The starting design is a helical minibinder of 75 residues, and it has no reliably predicted position on its target, a SnoaL-like domain from Suttonella ornithocola. All structures and binding changes described here are a computer model's predictions, not laboratory observations.

Target sequence: MAENYWRIICSQREEPLRQFFQFNAKIYWRHTGEAFIRVNTNYPGTWQADIERCDVMTNLTITAVRIFNTQKSYHVVSFIHHEKGKIHTLEEYWGEQLPPPNTRPSY

Starting binder: SSSPLSPREQELLAEGILASIESLANYIRNYPVTEERKRLMRSMLEFLRESARRLPPETRRELERRIDEVMRMLQ

The two are predicted to dock like this:
Amino acid sequence: MAENYWRIICSQREEPLRQFFQFNAKIYWRHTGEAFIRVNTNYPGTWQADIERCDVMTNLTITAVRIFNTQKSYHVVSFIHHEKGKIHTLEEYWGEQLPPPNTRPSY
Amino acid sequence: SSSPLSPREQELLAEGILASIESLANYIRNYPVTEERKRLMRSMLEFLRESARRLPPETRRELERRIDEVMRMLQ
């Protein structure tokens, strides 16, 4: 689940992302499932994900992921609550990181 | 309904909350913050405080202390 989920997040394709969620999924802090999908699929830029930690349980998958491009980097801890192969509740804990730019000559 | 958090789940939740707190503090220290953004940051800090209630008392108190420090920076 985790690798496919983060691959689809970064692809920014609306329908594949929607397939992960139950119809009325809740996304904490401030999103419904549809609002979350819209924000992610329309967010500017191209992004990569590095899954730094992944713990899989029966109905809960927890990921710690670095999501980044040449300009920005975020650290995201996600509590992905799922049942019958679909996400019904998502908790995201994220902040912008300020690493050295990886596209600049930083020797 | 659901079981209490396992020790592993508690560790990951605390890690996420702490990373969020530190990111907010770092932003406030390095950039001017509009009143509109302060309102959003306070709302996020209250969410983090609520989430910390699921952690053991020692960890919860430490995170709440850090949240309060950032709240004071937004005054």

Each round edits the running best, initially the starting design, and is compared with it. Round 1 puts glutamate in place of the binder's Arg8 (first helix), valine in place of Tyr31 (a loop) and leucine in place of Phe47 (second helix). With no settled pose, the old residues have no assignable partners. The variant underperforms in silico and also lacks a dependable pose, so contacts cannot explain the difference.

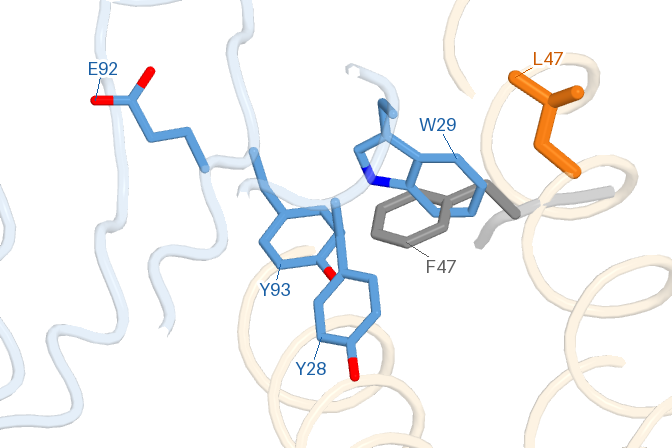
Leucine in place of Phe47 near the target's Tyr28, Trp29 and Tyr93, with the old side chain gray, the new one orange and target residues blue. In every panel, a dashed line is a polar contact in that particular model; the description keeps to bonds found in a majority of the models.

Round 2 tries methionine in place of Leu13 and asparagine in place of Leu45, one on each helix of the unplaced binder. The pair is computed to be unfavorable, and no clear interface emerges. Asparagine is a poor helix former, which may contribute.

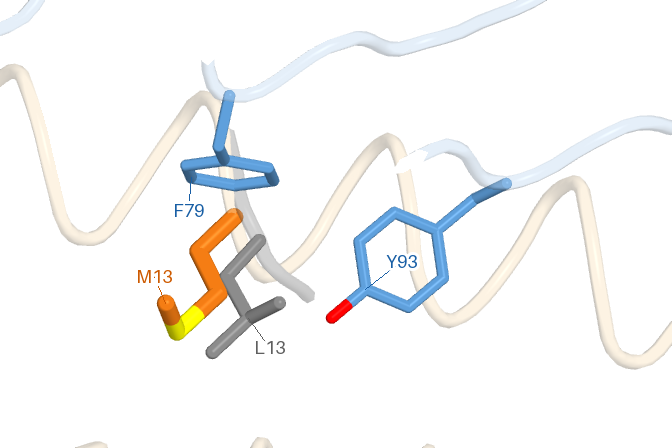
Methionine in place of Leu13, with the target's Phe79 and Tyr93.

Round 3 brings lysine in place of Leu12 and aspartate in place of Asn26, both on the first helix, and tyrosine in place of Phe47. None has established contacts. Binding is predicted to weaken, and the binder's position remains uncertain.

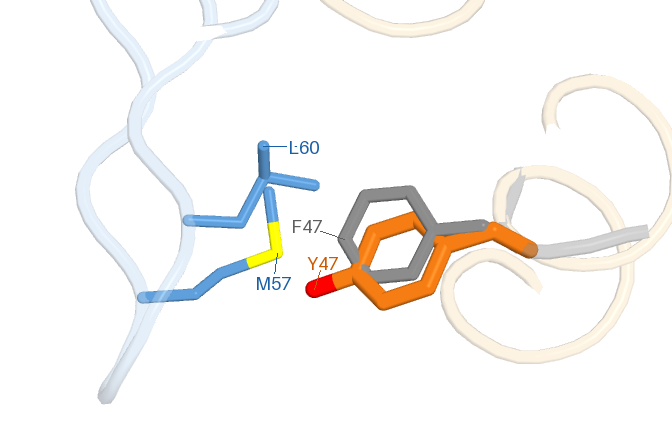
Tyrosine in place of Phe47 near the target's Met57 and Leu60, with the old binder superimposed on the new pose.

In round 4, glutamine in place of Leu12 accompanies phenylalanine in place of Ser43 on the second helix, again without known partners. This variant underperforms in silico, leaving no trustworthy interface to interpret.

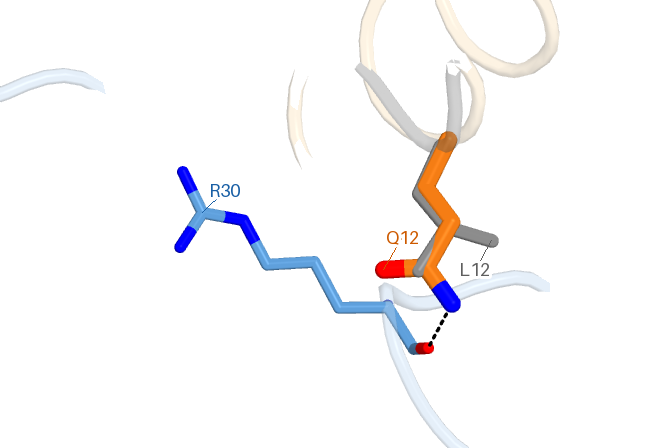
Glutamine in place of Leu12 near the target's Arg30, with the old binder overlaid on the new pose.

Round 5 edits three serines with no assigned contacts: glutamate in place of Ser20 and alanine in place of Ser23 on the first helix, and proline in place of Ser43. The set is computed to be unfavorable, and docking stays unresolved. Proline cannot donate a backbone hydrogen bond and may disturb the second helix.

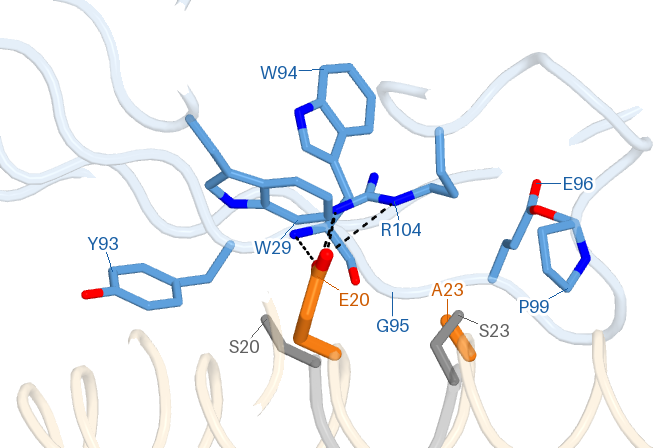
Glutamate in place of Ser20 and alanine in place of Ser23, beside the target's Tyr93, Trp94, Gly95 and Glu96.

Round 6 puts phenylalanine in place of Ile17 on the first helix, with aspartate in place of Phe47 and phenylalanine in place of Arg54 on the second. Their partners are likewise unknown. The edits are predicted to weaken binding, and no reliable pose shows why.

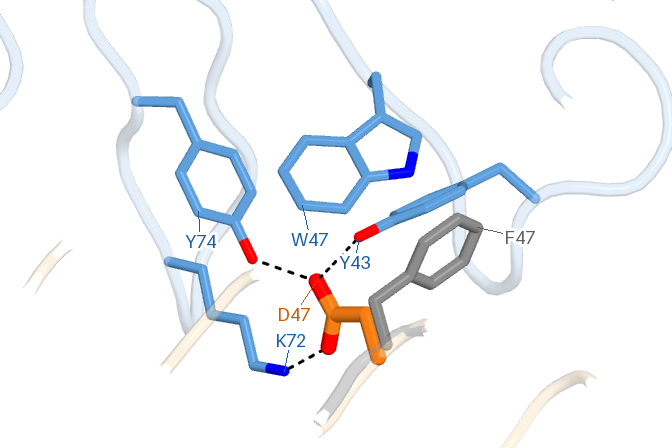
Aspartate in place of Phe47 near the target's Tyr43, Trp47 and Tyr74, with the old binder superimposed on the new pose.

Round 7 combines alanine in place of Leu12, tryptophan in place of Ser23 and isoleucine in place of Phe47, none with defined contacts. The result underperforms in silico. It too has no secure placement, so the starting design remains the running best.

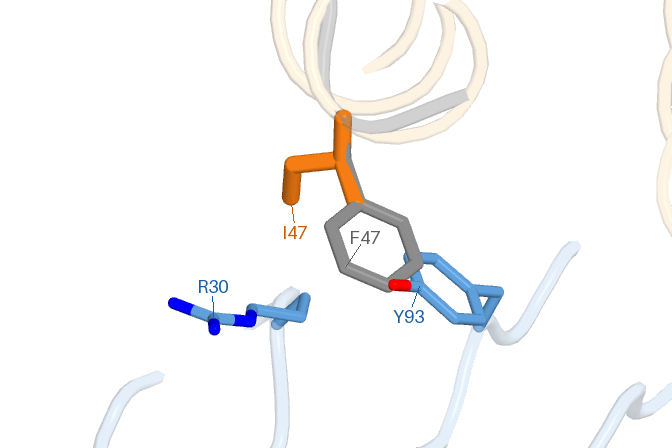
Isoleucine in place of Phe47 near the target's Arg30 and Tyr93, with the old binder overlaid on the new pose.

Round 8 tries isoleucine in place of Leu40 and arginine in place of Met44, a turn apart on the second helix and without known partners. Binding is predicted to strengthen greatly, and the variant becomes the running best. A well-defined pose appears, with Ile40 against the target's loop residue Trp29 and Arg44 against both Trp29 and the strand residue Trp94. Arginine's long chain and flat, charged tip suit aromatic rings and may anchor the helix, although neither edit is tested alone.

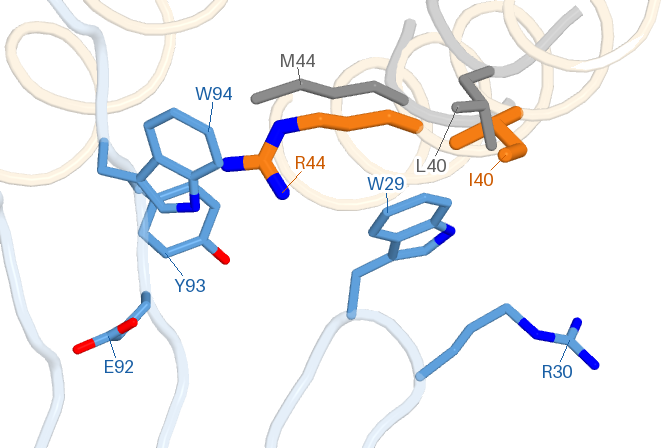
Arginine in place of Met44 and isoleucine in place of Leu40, with the target's Trp29, Arg30 and Trp94.

Round 9 puts alanine in place of Gly16, which grazes the target's Val77 and Tyr93 from the first helix, and tyrosine in place of Phe47, which lies against the target's Tyr28, Trp29 and Tyr93. The pair is computed to be strongly unfavorable. Ala16 presses on the residues glycine grazed, Tyr47 adds a hydrogen bond to Tyr93, and the binder's Glu9 reaches the target's Leu60. However, the binder's Glu15 loses its hydrogen bond and packing with the target's His75, and Arg44 leaves Trp94. The added methyl or hydroxyl may shift the binder, so that local gains cost contacts elsewhere.

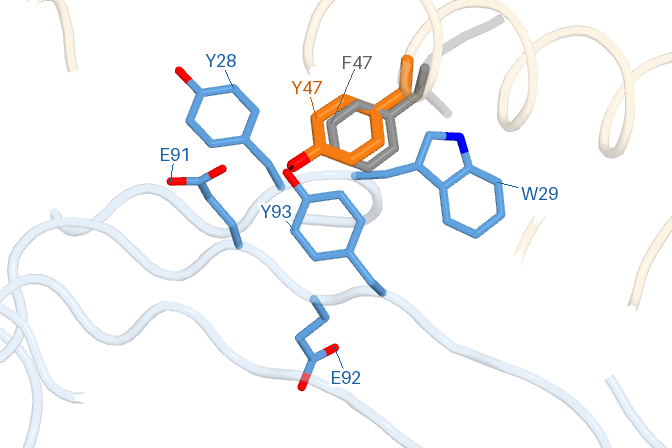
Tyrosine in place of Phe47, among the target's Tyr28, Trp29 and Tyr93.

Round 10 brings proline in place of Gly16, beside the target's Val77 and Tyr93, and threonine in place of Ile17, which rests on Tyr93. The variant underperforms badly in silico and loses its defined pose. Proline may bend the helix where it approaches the target closely, while threonine offers the ring less hydrophobic surface.

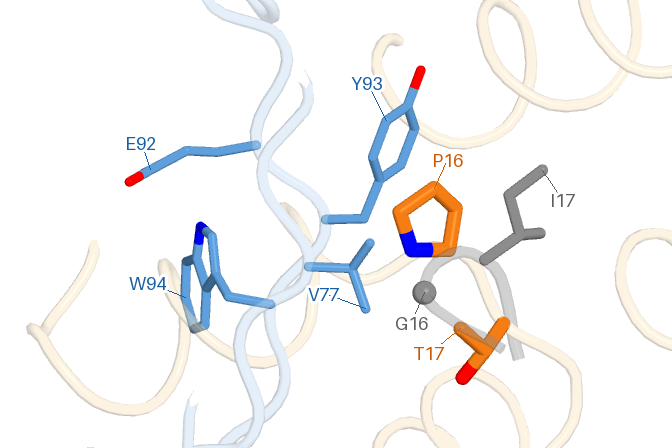
Threonine in place of Ile17 and proline in place of Gly16 near the target's Val77 and Tyr93, with the variant overlaid on the earlier pose.

Round 11 edits the first helix with lysine in place of Glu9, which touches the target's Met57 and Ile62, and serine in place of Asn30, which has no consistent partner. These edits are predicted to weaken binding. Lys9 keeps both contacts and adds the target's Leu60, while Ser30 stays unengaged, so the contacts do not explain the decline.

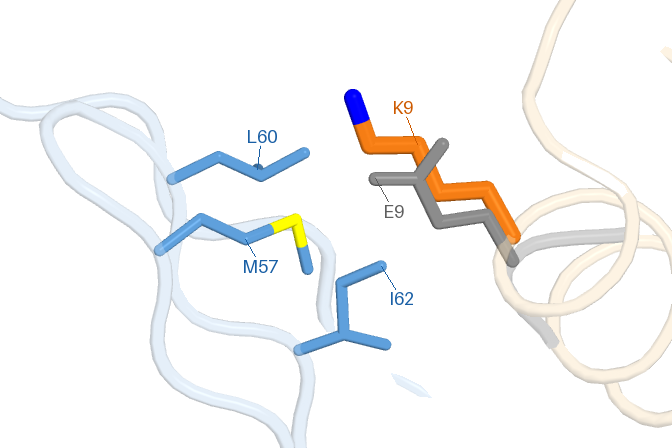
Lysine in place of Glu9, with the target's Met57, Leu60 and Ile62.

Round 12 puts phenylalanine in place of both Asn26, which touches the target's Leu98, and the unengaged Asn30, plus isoleucine in place of Phe47, which meets the target's Tyr28, Trp29 and Tyr93. The combination is computed to be highly unfavorable, and the pose becomes uncertain. Branched isoleucine may fit that aromatic cluster less well than a flat ring, but the new phenylalanines could also be responsible.

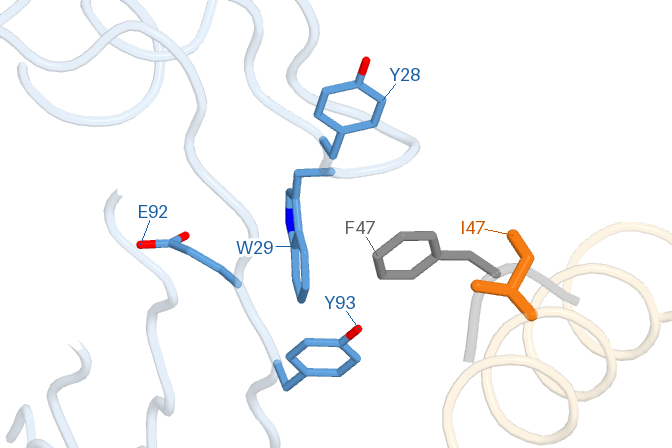
Isoleucine in place of Phe47, beside the target's Tyr28, Trp29 and Tyr93.

Round 13 tries phenylalanine in place of Leu12, which touches the target's Arg53 and Ile62, and aspartate in place of Glu15, which packs and hydrogen-bonds with the target's His75. The variant outperforms the running best in silico and replaces it. Phe12 keeps leucine's partners and extends to the target's Cys54, Asp55, Thr63, Ala64, Val77 and Phe79. Asp15 retains His75 and gains a salt bridge to Arg53. Fuller coverage of the strands and the new charge pair could both contribute.

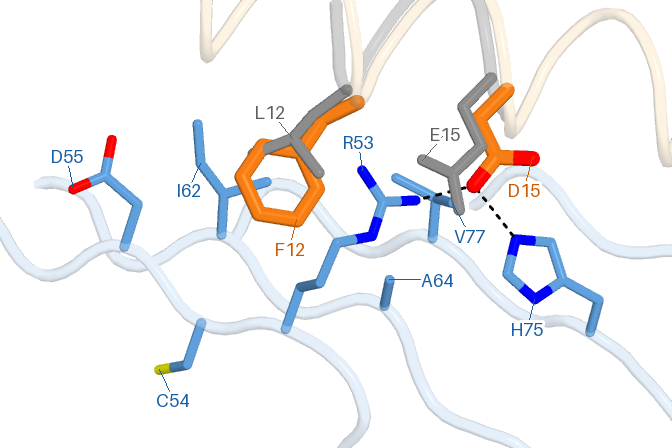
Phenylalanine in place of Leu12 and aspartate in place of Glu15, with the target's Arg53, Ile62, His75 and Val77.

Round 14 brings glutamine in place of Leu13, which sits against the target's Phe79 and Tyr93, and tyrosine in place of Ile40, which contacts the target's Trp29 and Arg30. Predicted binding weakens sharply, and no dependable pose remains. A polar amide may be a poor match for those aromatic rings, or tyrosine may crowd the target's loop.

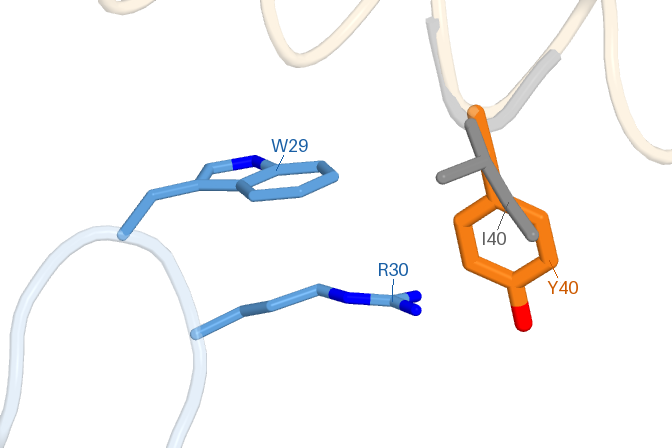
Tyrosine in place of Ile40 near the target's Trp29 and Arg30, with the variant superimposed on the earlier pose.

Round 15 puts arginine in place of both Phe12, which covers the patch around the target's Ile62, and Asn26, which touches the target's Leu98. It also puts glutamate in place of Arg54, which forms a salt bridge with the target's Glu91 and a hydrogen bond to Tyr93. The variant underperforms by a wide margin in silico and cannot be placed reliably. Charge repulsion is a plausible cause, since in the earlier pose Arg12 would neighbor the target's Arg53 and Glu54 would face Glu91.

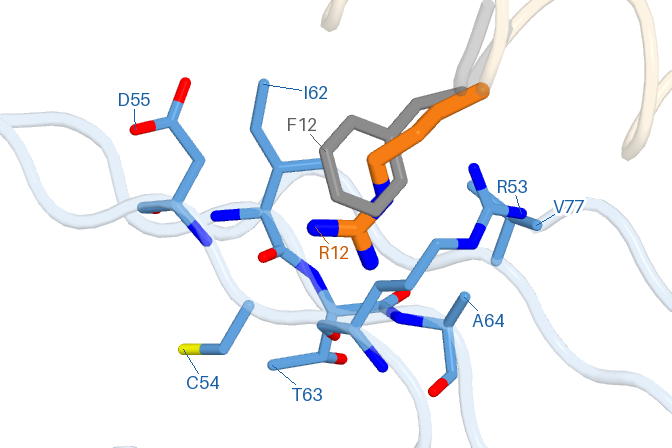
Arginine in place of Phe12 near the target's Arg53, Ile62 and Val77, with the variant overlaid on the earlier pose.

Round 16 combines glutamine in place of Glu9, threonine in place of Ile40 and tryptophan in place of Phe47. On the target, Glu9 touches Ile62, Ile40 touches Trp29 and Arg30, and Phe47 touches Tyr28, Trp29 and Tyr93. The set is computed to be favorable and becomes the running best. Gln9 contacts Met57 as well as Ile62, Thr40 keeps only Trp29, and Trp47 has the same partners as phenylalanine. The broader ring may fill the aromatic cluster better, and neutral glutamine may suit its hydrophobic neighbors, but their effects cannot be separated.

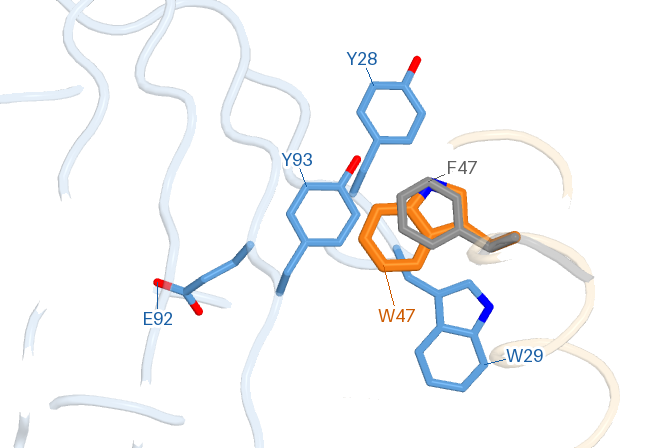
Tryptophan in place of Phe47, among the target's Tyr28, Trp29 and Tyr93.

Round 17 tries phenylalanine in place of Leu13, which rests on the target's Phe79 and Tyr93, and methionine in place of Ser20, which hydrogen-bonds to the backbone of the target's Trp94. The edits are predicted to weaken binding greatly, and the pose is no longer well defined. Both add bulk where space may be short, and methionine lacks serine's hydroxyl.

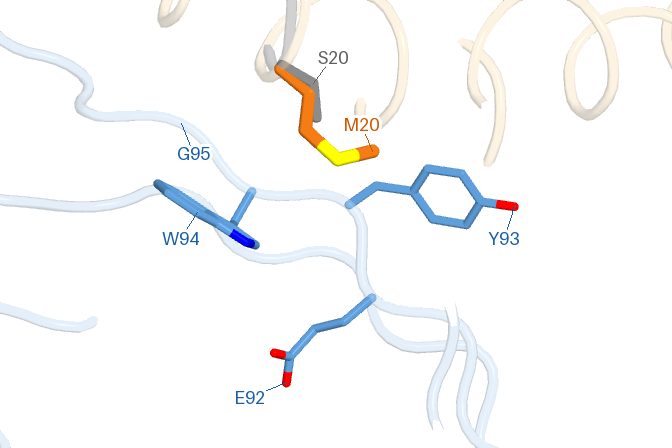
Methionine in place of Ser20 near the target's Tyr93, Trp94 and Gly95, with the variant superimposed on the earlier pose.

Round 18 puts lysine in place of Arg8, which hydrogen-bonds to the backbone of the target's Cys54, and glutamate in place of Asp15, which engages the target's Arg53 and His75. The variant performs about equally in silico, and the running best stands. Lys8 trades the backbone bond for packing and a salt bridge with the target's Asp55. Glu15 keeps aspartate's interactions and also touches Val77. Both edits preserve charge, which probably explains the tolerance and suggests that the bridge to Arg53 does not require the shorter acid.

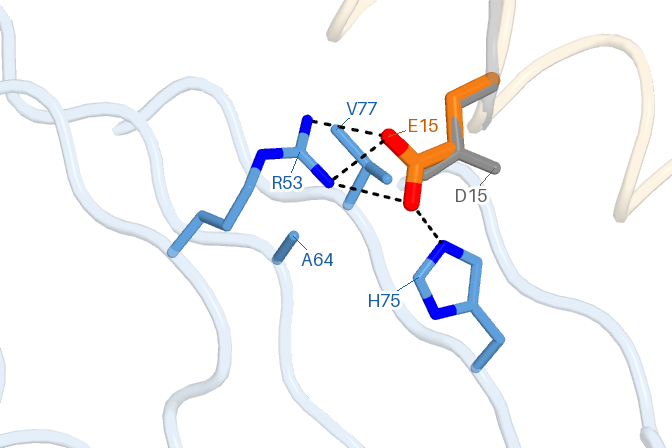
Glutamate in place of Asp15, with the target's Arg53, His75 and Val77.

Round 19 brings valine in place of Phe12, arginine in place of Ser20 and phenylalanine in place of Tyr31. Phe12 spans the strands around the target's Ile62, Ser20 bonds to the backbone of the target's Trp94, and Tyr31 has no lasting contact. The combination is computed to be strongly unfavorable and leaves no reliable pose. Valine probably covers too little of the patch, while arginine may not fit where serine did.

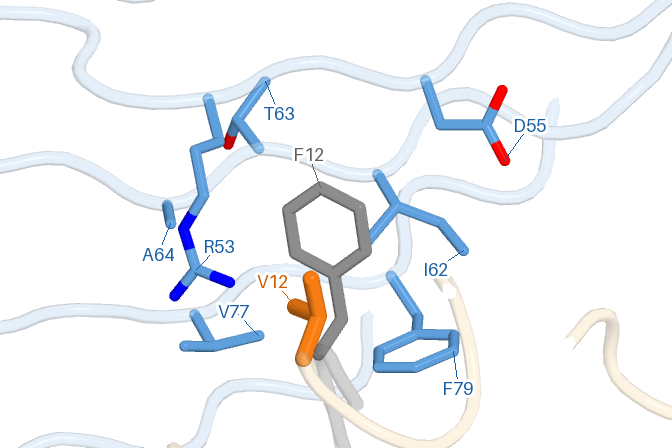
Valine in place of Phe12 near the target's Ile62, Val77 and Phe79, with the variant overlaid on the earlier pose.

The best design overall comes from round 16 and differs from the start by Gln9, Phe12, Asp15, Thr40, Arg44 and Trp47. It has a confidently modelled interface and far outperforms the starting design in silico.

Final binder: SSSPLSPRQQEFLADGILASIESLANYIRNYPVTEERKRTMRSRLEWLRESARRLPPETRRELERRIDEVMRMLQ

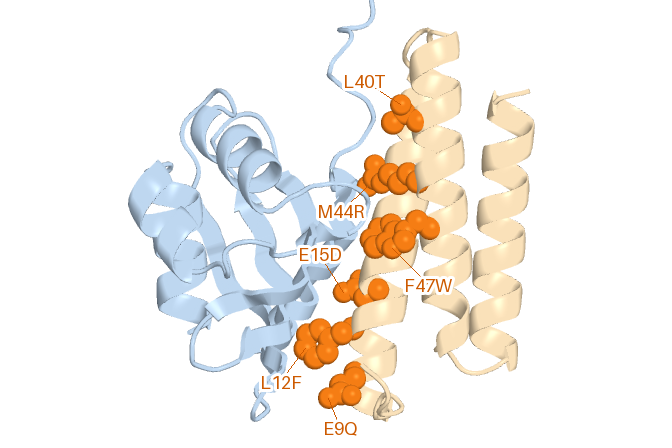
The final complex, with the target pale blue, the binder pale orange and the side chains that differ from the start as orange spheres.

Against this target, the predictions favor two helices that cover hydrophobic and aromatic patches, supported by polar contacts. Because the edits come in groups, each preference is an inference. On the binder's first helix, position 12 favors a large aromatic side chain over the target's Ile62, Ala64, Val77 and Phe79, and position 15 favors either acid beside Arg53 and His75. Position 8 accepts arginine or lysine, and position 9 suits neutral glutamine. The binder's Leu13 and Ile17 provide aliphatic packing on the target's Tyr93, Gly16 permits a close approach, and Ser20 and Ser23 bond to the target's backbone at Trp94 and Glu96.

On the second helix, the predictions favor arginine at 44, against the target's Trp29 and Trp94, and tryptophan at 47, among Tyr28, Trp29 and Tyr93. A compact, branched residue at 40 and the binder's Ser43 also meet Trp29. The binder's Leu48, Ser51 and Arg54 all engage the target's Tyr93, with Arg54 also pairing with Glu91.

The computed results argue against proline within these helices, extra bulk at binder positions 16 and 20, a small or charged residue at 12, a polar or aromatic one at 13, and an acid at 54. They favor an added contact only when the rest of the interface stays in place.